The starting design is a helical minibinder of 93 residues that lies against its target, an HSF-type DNA-binding domain-containing protein from Brassicaceae, mainly through its third, fourth and fifth helices. All structures and outcomes described here come from computation, and none from experiment.

Target sequence: MDIKSYIKRRYDRFTRTLFEMVDDHSTDAIVSWSESGKSFIVWNESEFCRNFLPSFLLFDEMSPFIRLLRQWGFKKIQSEPWEFSSEYFVRGHPELEPPPEAFEFERPSKEVSARNVERLKEMSAAIRKRQAKKAKKQAKKEAGLHKGERDKSYCMNK

Starting design: MSEFRKKLYIIQVKLLAFILGLDPEEELKKLGEEEYKDYIAEKLEEVFKMEMTDEVLAVLDIVQELAEMVEKNIEDNAIYDSILVKVYEVISK

Predicted complex (target, then binder):
Amino acid sequence: MDIKSYIKRRYDRFTRTLFEMVDDHSTDAIVSWSESGKSFIVWNESEFCRNFLPSFLLFDEMSPFIRLLRQWGFKKIQSEPWEFSSEYFVRGHPELEPPPEAFEFERPSKEVSARNVERLKEMSAAIRKRQAKKAKKQAKKEAGLHKGERDKSYCMNK
Amino acid sequence: MSEFRKKLYIIQVKLLAFILGLDPEEELKKLGEEEYKDYIAEKLEEVFKMEMTDEVLAVLDIVQELAEMVEKNIEDNAIYDSILVKVYEVISK
């Protein structure tokens, strides 16, 4: 699959999920279309972050969600309440799509990924070395307690 | 540690749990703050044994970025937010 098709699939999934959330009338007190249907409004940020973002994203913070919207061509209309618009995100028109050139993103090269793996192996090994050092220090401390008990036993025999 | 630094560790824990087929929230619940670093190292060793698919490599690329922020003591919200967008791109198929 070429990079444009991959990016388009991610965009389609993002906007479909967002469309379903915004279009759900049962949650209009939290998030809804504007009156015009050309923008959507987050009325209750805390409820939106707690109840909606985790099921949609691996995070529950408004700031990275706003950045994700901007990456996908949404414009911030206002911040109190939060309101966002896109020419390609309109009530009743889930079929709207940006032009193909909107889906041109660079991905890391395999060389960069290989370098990242090597750096992570180095970090993991360093952490394991510190763990082993701590475990040895704790075992030595516990052995010192047993040695002290043994020494007391010898002293009592005197 | 700072709350920002804690967030950098938490995302690494969740990502590594995710790619290993574990429940990220359940794994996170088991850990105190002092255990994040050791958990990440342990789970990284398990991930290194996996087939290096594009998905696995994408997770490792993000974990490396987070690890670098921790190492360099970078506490920049814009960088953090951009990383979380990449997290979304990986977990949404």

Binder helices 3 and 4 follow the target helix that runs from Ser113 to Gln131, with Leu44, Phe48, Leu60 and Val63 of the binder gathered around target Leu120. Helix 5 covers a second patch that includes target Leu57, Leu58, Pro64 and Leu68, and helix 1 also reaches target Leu58. Each step makes one substitution in the running best, which is initially the starting design.

The first step, p.Ala41Lys, replaces a small helix 3 residue that rests against target Ser124 and Ile127. The predicted verdict is that it strongly destabilizes binding, and alanine stays. The variant cannot be placed on the target with confidence, so its contacts are unknown. A long, charged side chain probably finds no room where the two helices approach closely.

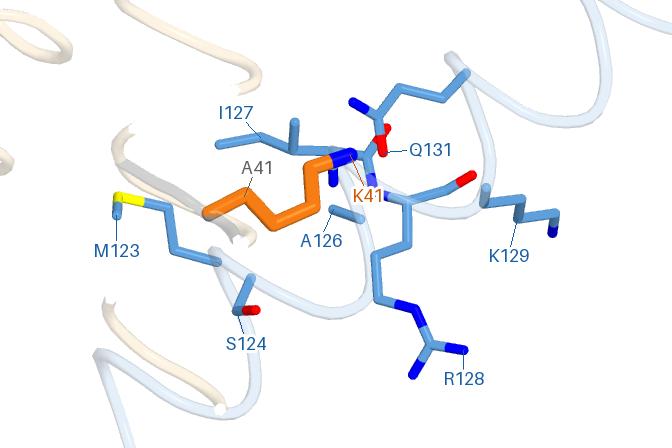
The p.Ala41Lys variant laid onto the earlier pose near target Ser124, Ile127 and Arg128, with the old side chain in gray, the new one in orange and target residues in blue. Here and below, any dashes link polar atoms that lie close in one sampled model; the text goes by what most predictions agree on, which may be fewer bonds.

In helix 5, p.Asp81Tyr changes a residue that hydrogen-bonds to target Ser63 and touches Pro64 and Arg67. Relative to the running best, the modelled interaction is neither appreciably stronger nor weaker, and aspartate is retained. Tyrosine meets the same residues without the hydrogen bond, so its larger surface may simply offset that loss.

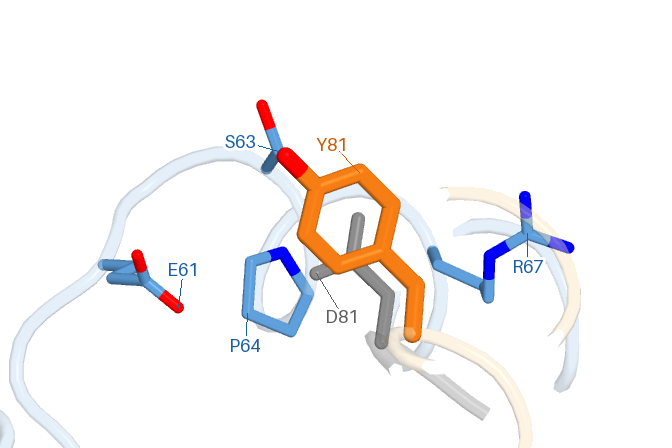
Binder p.Asp81Tyr beside target Ser63, Pro64 and Arg67.

The next substitution, p.Ala58Leu, concerns a helix 4 residue with no persistent target contact. In the prediction, this variant seems to bind more strongly than the running best, and it is carried forward. Leucine reaches target Arg107, which also gains a salt bridge to binder Asp54, while binder Asp61 meets target Pro108. The longer side chain plausibly fills a gap that alanine leaves beside this target loop.

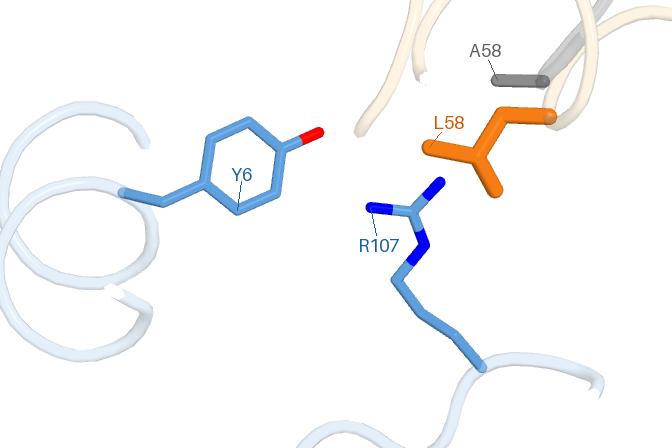
Binder p.Ala58Leu with target Tyr6 and Arg107.

Further along helix 4, p.Gln64Asp alters a residue lying against target Asn116, Arg119 and Leu120. Next to the running best, the variant is predicted to bind about equally well, and it is not kept. Aspartate forms a salt bridge with target Arg119, but binder Tyr80 and Ser92 lose hydrogen bonds elsewhere. Those losses, or the cost of removing water from the charges, may cancel the gain.

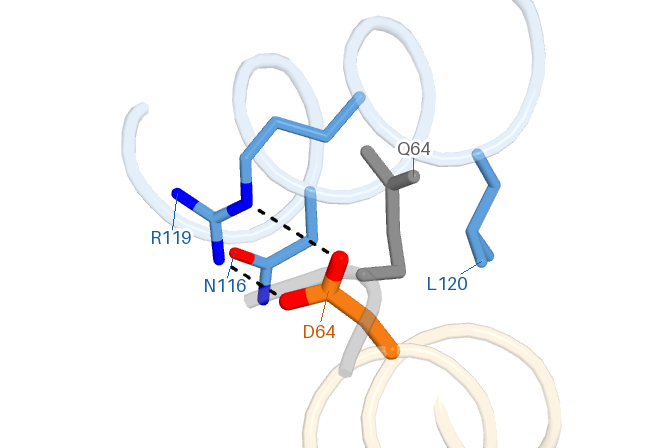
Binder p.Gln64Asp facing target Asn116, Arg119 and Leu120.

The neighbouring valine, which touches target Leu120, is changed by p.Val63Tyr. Once this substitution is made, the binder is expected to hold the target more loosely, so valine remains. Tyrosine still contacts Leu120 but finds no further partner, and binder Asp38 parts from target Gln131. The ring may be too bulky for this cluster of side chains.

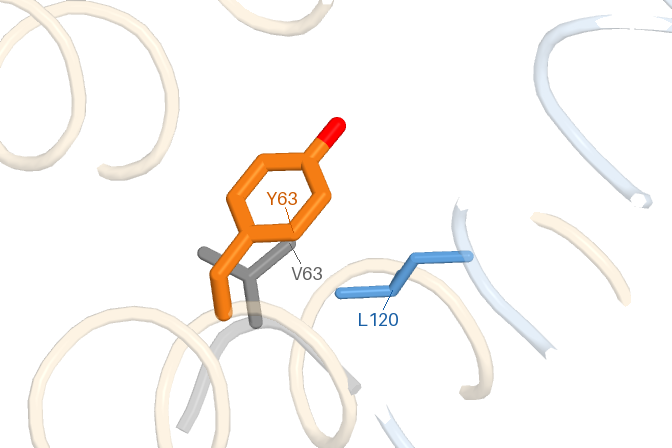
Binder p.Val63Tyr next to target Leu120.

In helix 3, p.Asp38Glu lengthens an acidic residue that rests on target Gln131. The computed verdict is neutral for binding, and the running best is unchanged. Glutamate keeps the same contact, which suggests that extra reach with the same charge offers little here.

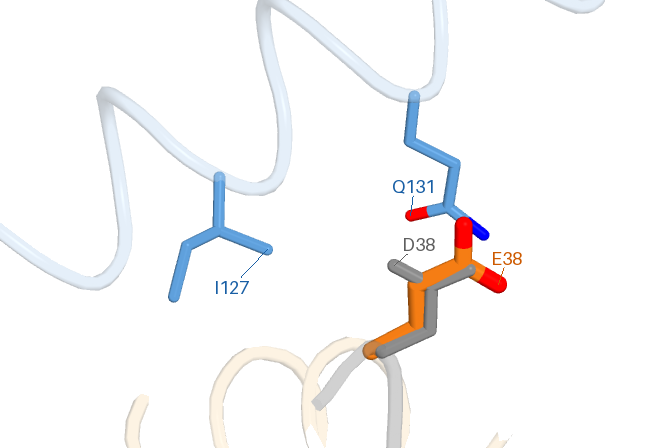
Binder p.Asp38Glu near target Ile127 and Gln131.

The substitution p.Glu89Lys reverses the charge of a helix 5 residue that hydrogen-bonds to target Gln71 and lies against Phe105. Relative to the running best, it makes the predicted interaction far stronger, and it is kept alongside p.Ala58Leu. Lysine hydrogen-bonds to the backbone of target Glu101 and Phe103 and leans on Phe103 and Phe105. A likely explanation is that its ammonium group can donate to backbone carbonyls, as glutamate cannot, while its aliphatic stem suits the aromatic rings. The pose also shifts, bringing binder Tyr80 and Asp81 onto target Tyr6, so the gain may reflect the new seating of helix 5 as well.

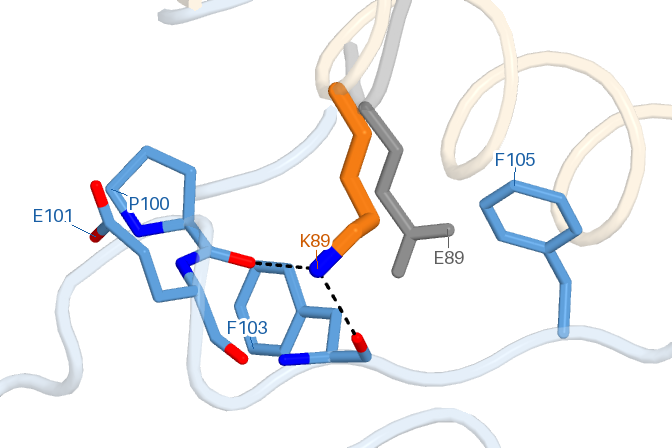
Binder p.Glu89Lys with target Pro100, Glu101, Phe103 and Phe105, the old binder laid onto the new pose.

Returning to helix 4, p.Gln64Leu replaces a glutamine that in this pose touches target Asn116 and Leu120. The modelled variant seems to bind about as strongly as the running best and is set aside. Leucine keeps both contacts and adds target Arg119, while binder Val63 loses touch with Leu120. Since amide, acidic and hydrophobic side chains fare alike, this position appears tolerant.

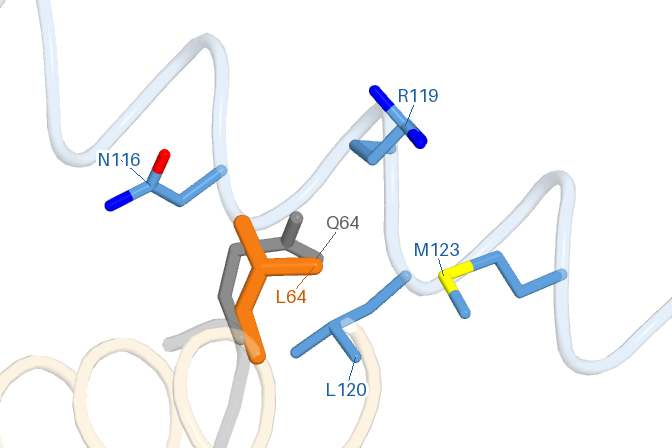
Binder p.Gln64Leu among target Asn116, Arg119, Leu120 and Met123.

With p.Val85Thr, a hydroxyl replaces a methyl group on a helix 5 residue that sits against target Gln71 and Trp72. Next to the running best, the variant is computed to bind worse, and valine is retained. Threonine touches target Arg67 and Gln71 but no longer Trp72, and the pose shifts, drawing binder Tyr80 away from target Tyr6. The two side chains are similar in shape, so added polarity at a hydrophobic contact is the probable cause.

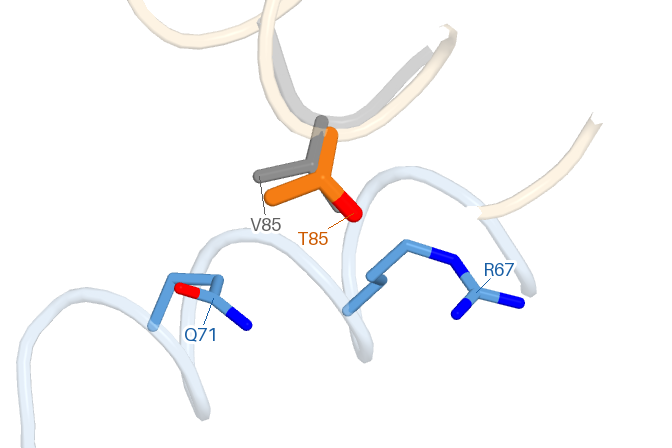
Binder p.Val85Thr with target Arg67 and Gln71, the old binder superimposed on the new pose.

A turn further on, p.Tyr88Arg exchanges a ring that contacts target Lys4, Ile7, Pro100 and Phe103. With arginine in place, the binder is predicted to bind more loosely, and the change is dropped. The pose moves, and arginine lies instead against target Leu57, Phe59 and Leu68. Tyrosine appears to bridge the target's N-terminal helix and the segment around Pro100, a role for which a flexible, charged side chain is presumably less suited.

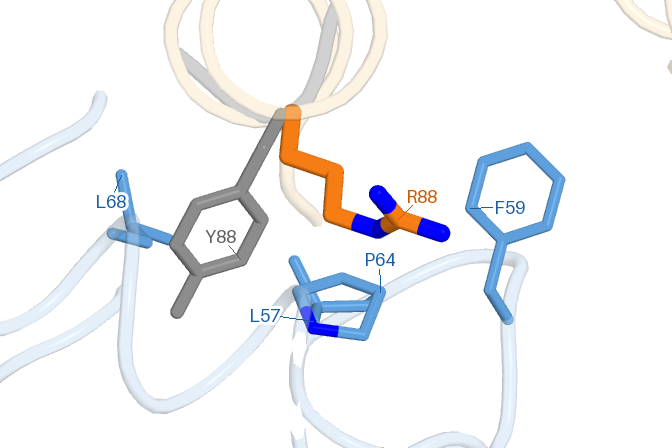
Binder p.Tyr88Arg with target Leu57, Phe59, Pro64 and Leu68, the old binder laid onto the new pose.

The adjacent substitution, p.Val87Phe, enlarges a residue that only grazes target Ile3. The predicted verdict is destabilizing for binding, so valine stays. Phenylalanine makes fuller contact with Ile3, but binder Asp81 no longer rests against target Tyr6. Accommodating the ring may disturb the rest of helix 5, although the contacts give only weak evidence for this.

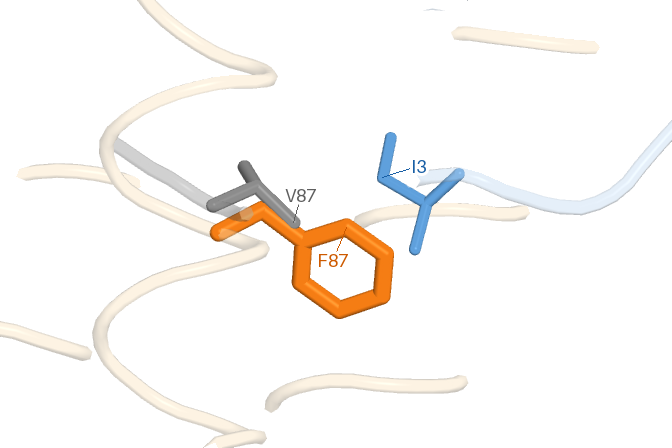
Binder p.Val87Phe beside target Ile3.

In helix 4, p.Leu58Phe alters the binder leucine that now lies against target Phe105 and Arg107. Relative to the running best, it makes the modelled interaction weaker, and leucine is kept. Phenylalanine touches the same residues, and binder Glu42 even gains a contact with target Arg128, so the contacts do not explain the decline. As leucine also outperforms alanine, the site may prefer an aliphatic side chain of intermediate size.

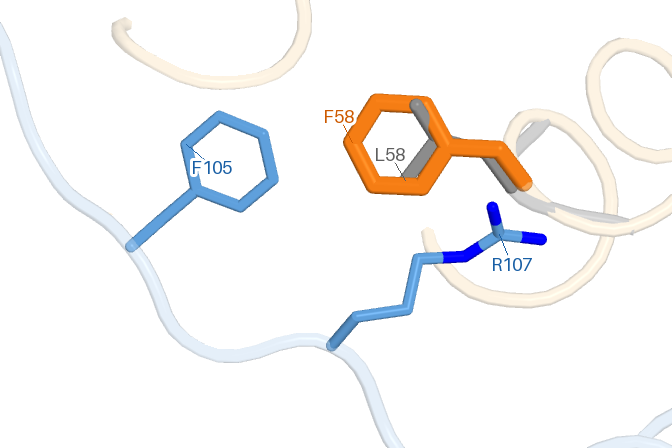
Binder p.Leu58Phe against target Phe105 and Arg107.

The substitution p.Asp38Asn removes the charge from the helix 3 residue that touches target Gln131. By the prediction, this variant seems to bind more strongly than the running best, and it takes over that role. Asparagine keeps the same partner, while contacts change far away: binder Lys14 meets target Ile3, binder Glu25 meets target Asp2, and binder Asp81 leaves target Tyr6. Since glutamate makes no difference in the earlier pose, loss of the negative charge may be what matters, but the local contacts do not show why.

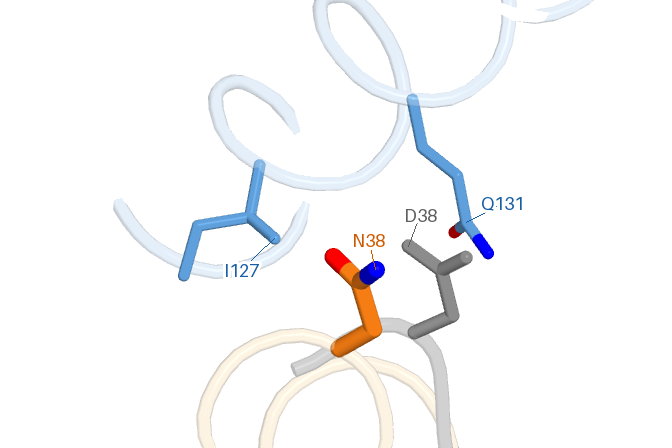
Binder p.Asp38Asn near target Ile127 and Gln131.

In helix 5, p.Lys89Ala truncates the lysine, which here hydrogen-bonds to the backbone of target Pro100 and Phe103 and lies along Phe103 and Phe105. Once it is shortened, the binder is expected to bind far more loosely, and lysine is retained. Alanine keeps only the Phe105 contact, and the pose shifts, taking binder Ile11 and Lys14 off target Ile3. Both alanine and glutamate fall well short of lysine, which suggests that its own interactions matter beyond the mere absence of an acid.

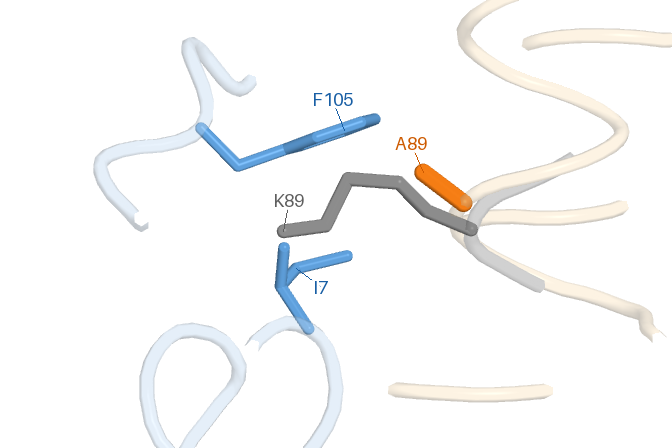
Binder p.Lys89Ala with target Ile7 and Phe105, the old binder superimposed on the new pose.

In helix 1, p.Lys14Tyr replaces a lysine in contact with target Ile3. With tyrosine in place, the binder is predicted to bind much as before, and the running best stands. The ring also rests on Ile3, while binder Ile11 loses its contact there, so one nonpolar surface may just be standing in for another.

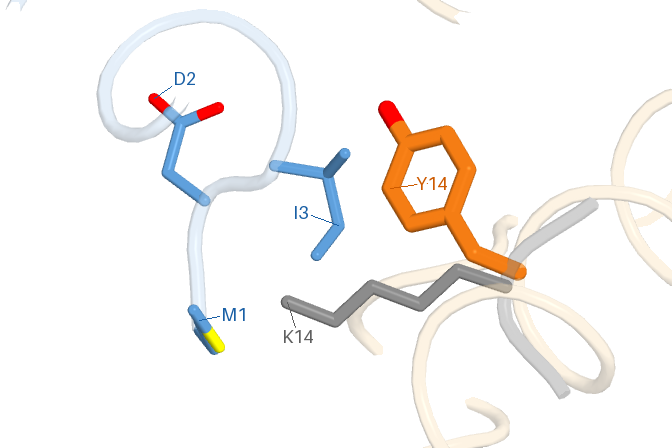
Binder p.Lys14Tyr beside target Met1, Asp2 and Ile3.

The best design of the series is p.Asp38Asn + p.Ala58Leu + p.Glu89Lys. It ranks far above the starting design in predicted binding, and its interface is modelled with confidence.

Final design: MSEFRKKLYIIQVKLLAFILGLDPEEELKKLGEEEYKNYIAEKLEEVFKMEMTDEVLLVLDIVQELAEMVEKNIEDNAIYDSILVKVYKVISK

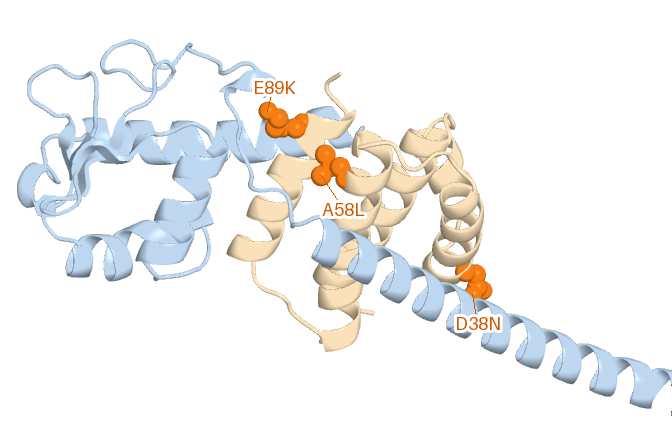
The final complex, with the target in pale blue, the binder in pale orange and the side chains that differ from the start as orange spheres.

Against this target, the predictions favour a binder that lays helices 3 and 4 along the target helix bearing Leu120 and seats helix 5 between the target's N-terminal helix and its Pro100 to Phe105 segment. Helix 5 does best with lysine at position 89 to bond with the target backbone, the tyrosine ring at 88 and a compact nonpolar residue at 85. On helices 3 and 4, the preferred choices are a small residue at 41, leucine at 58 against target Phe105 and Arg107, and a neutral amide rather than an acid at 38. Binder positions 14, 64 and 81 tolerate the alternatives examined, although 81 is varied only in the original pose. The predictions argue against a long, charged side chain at 41, aromatic bulk at 58, 63 or 87, a hydroxyl at 85, arginine at 88 and loss of the lysine at 89.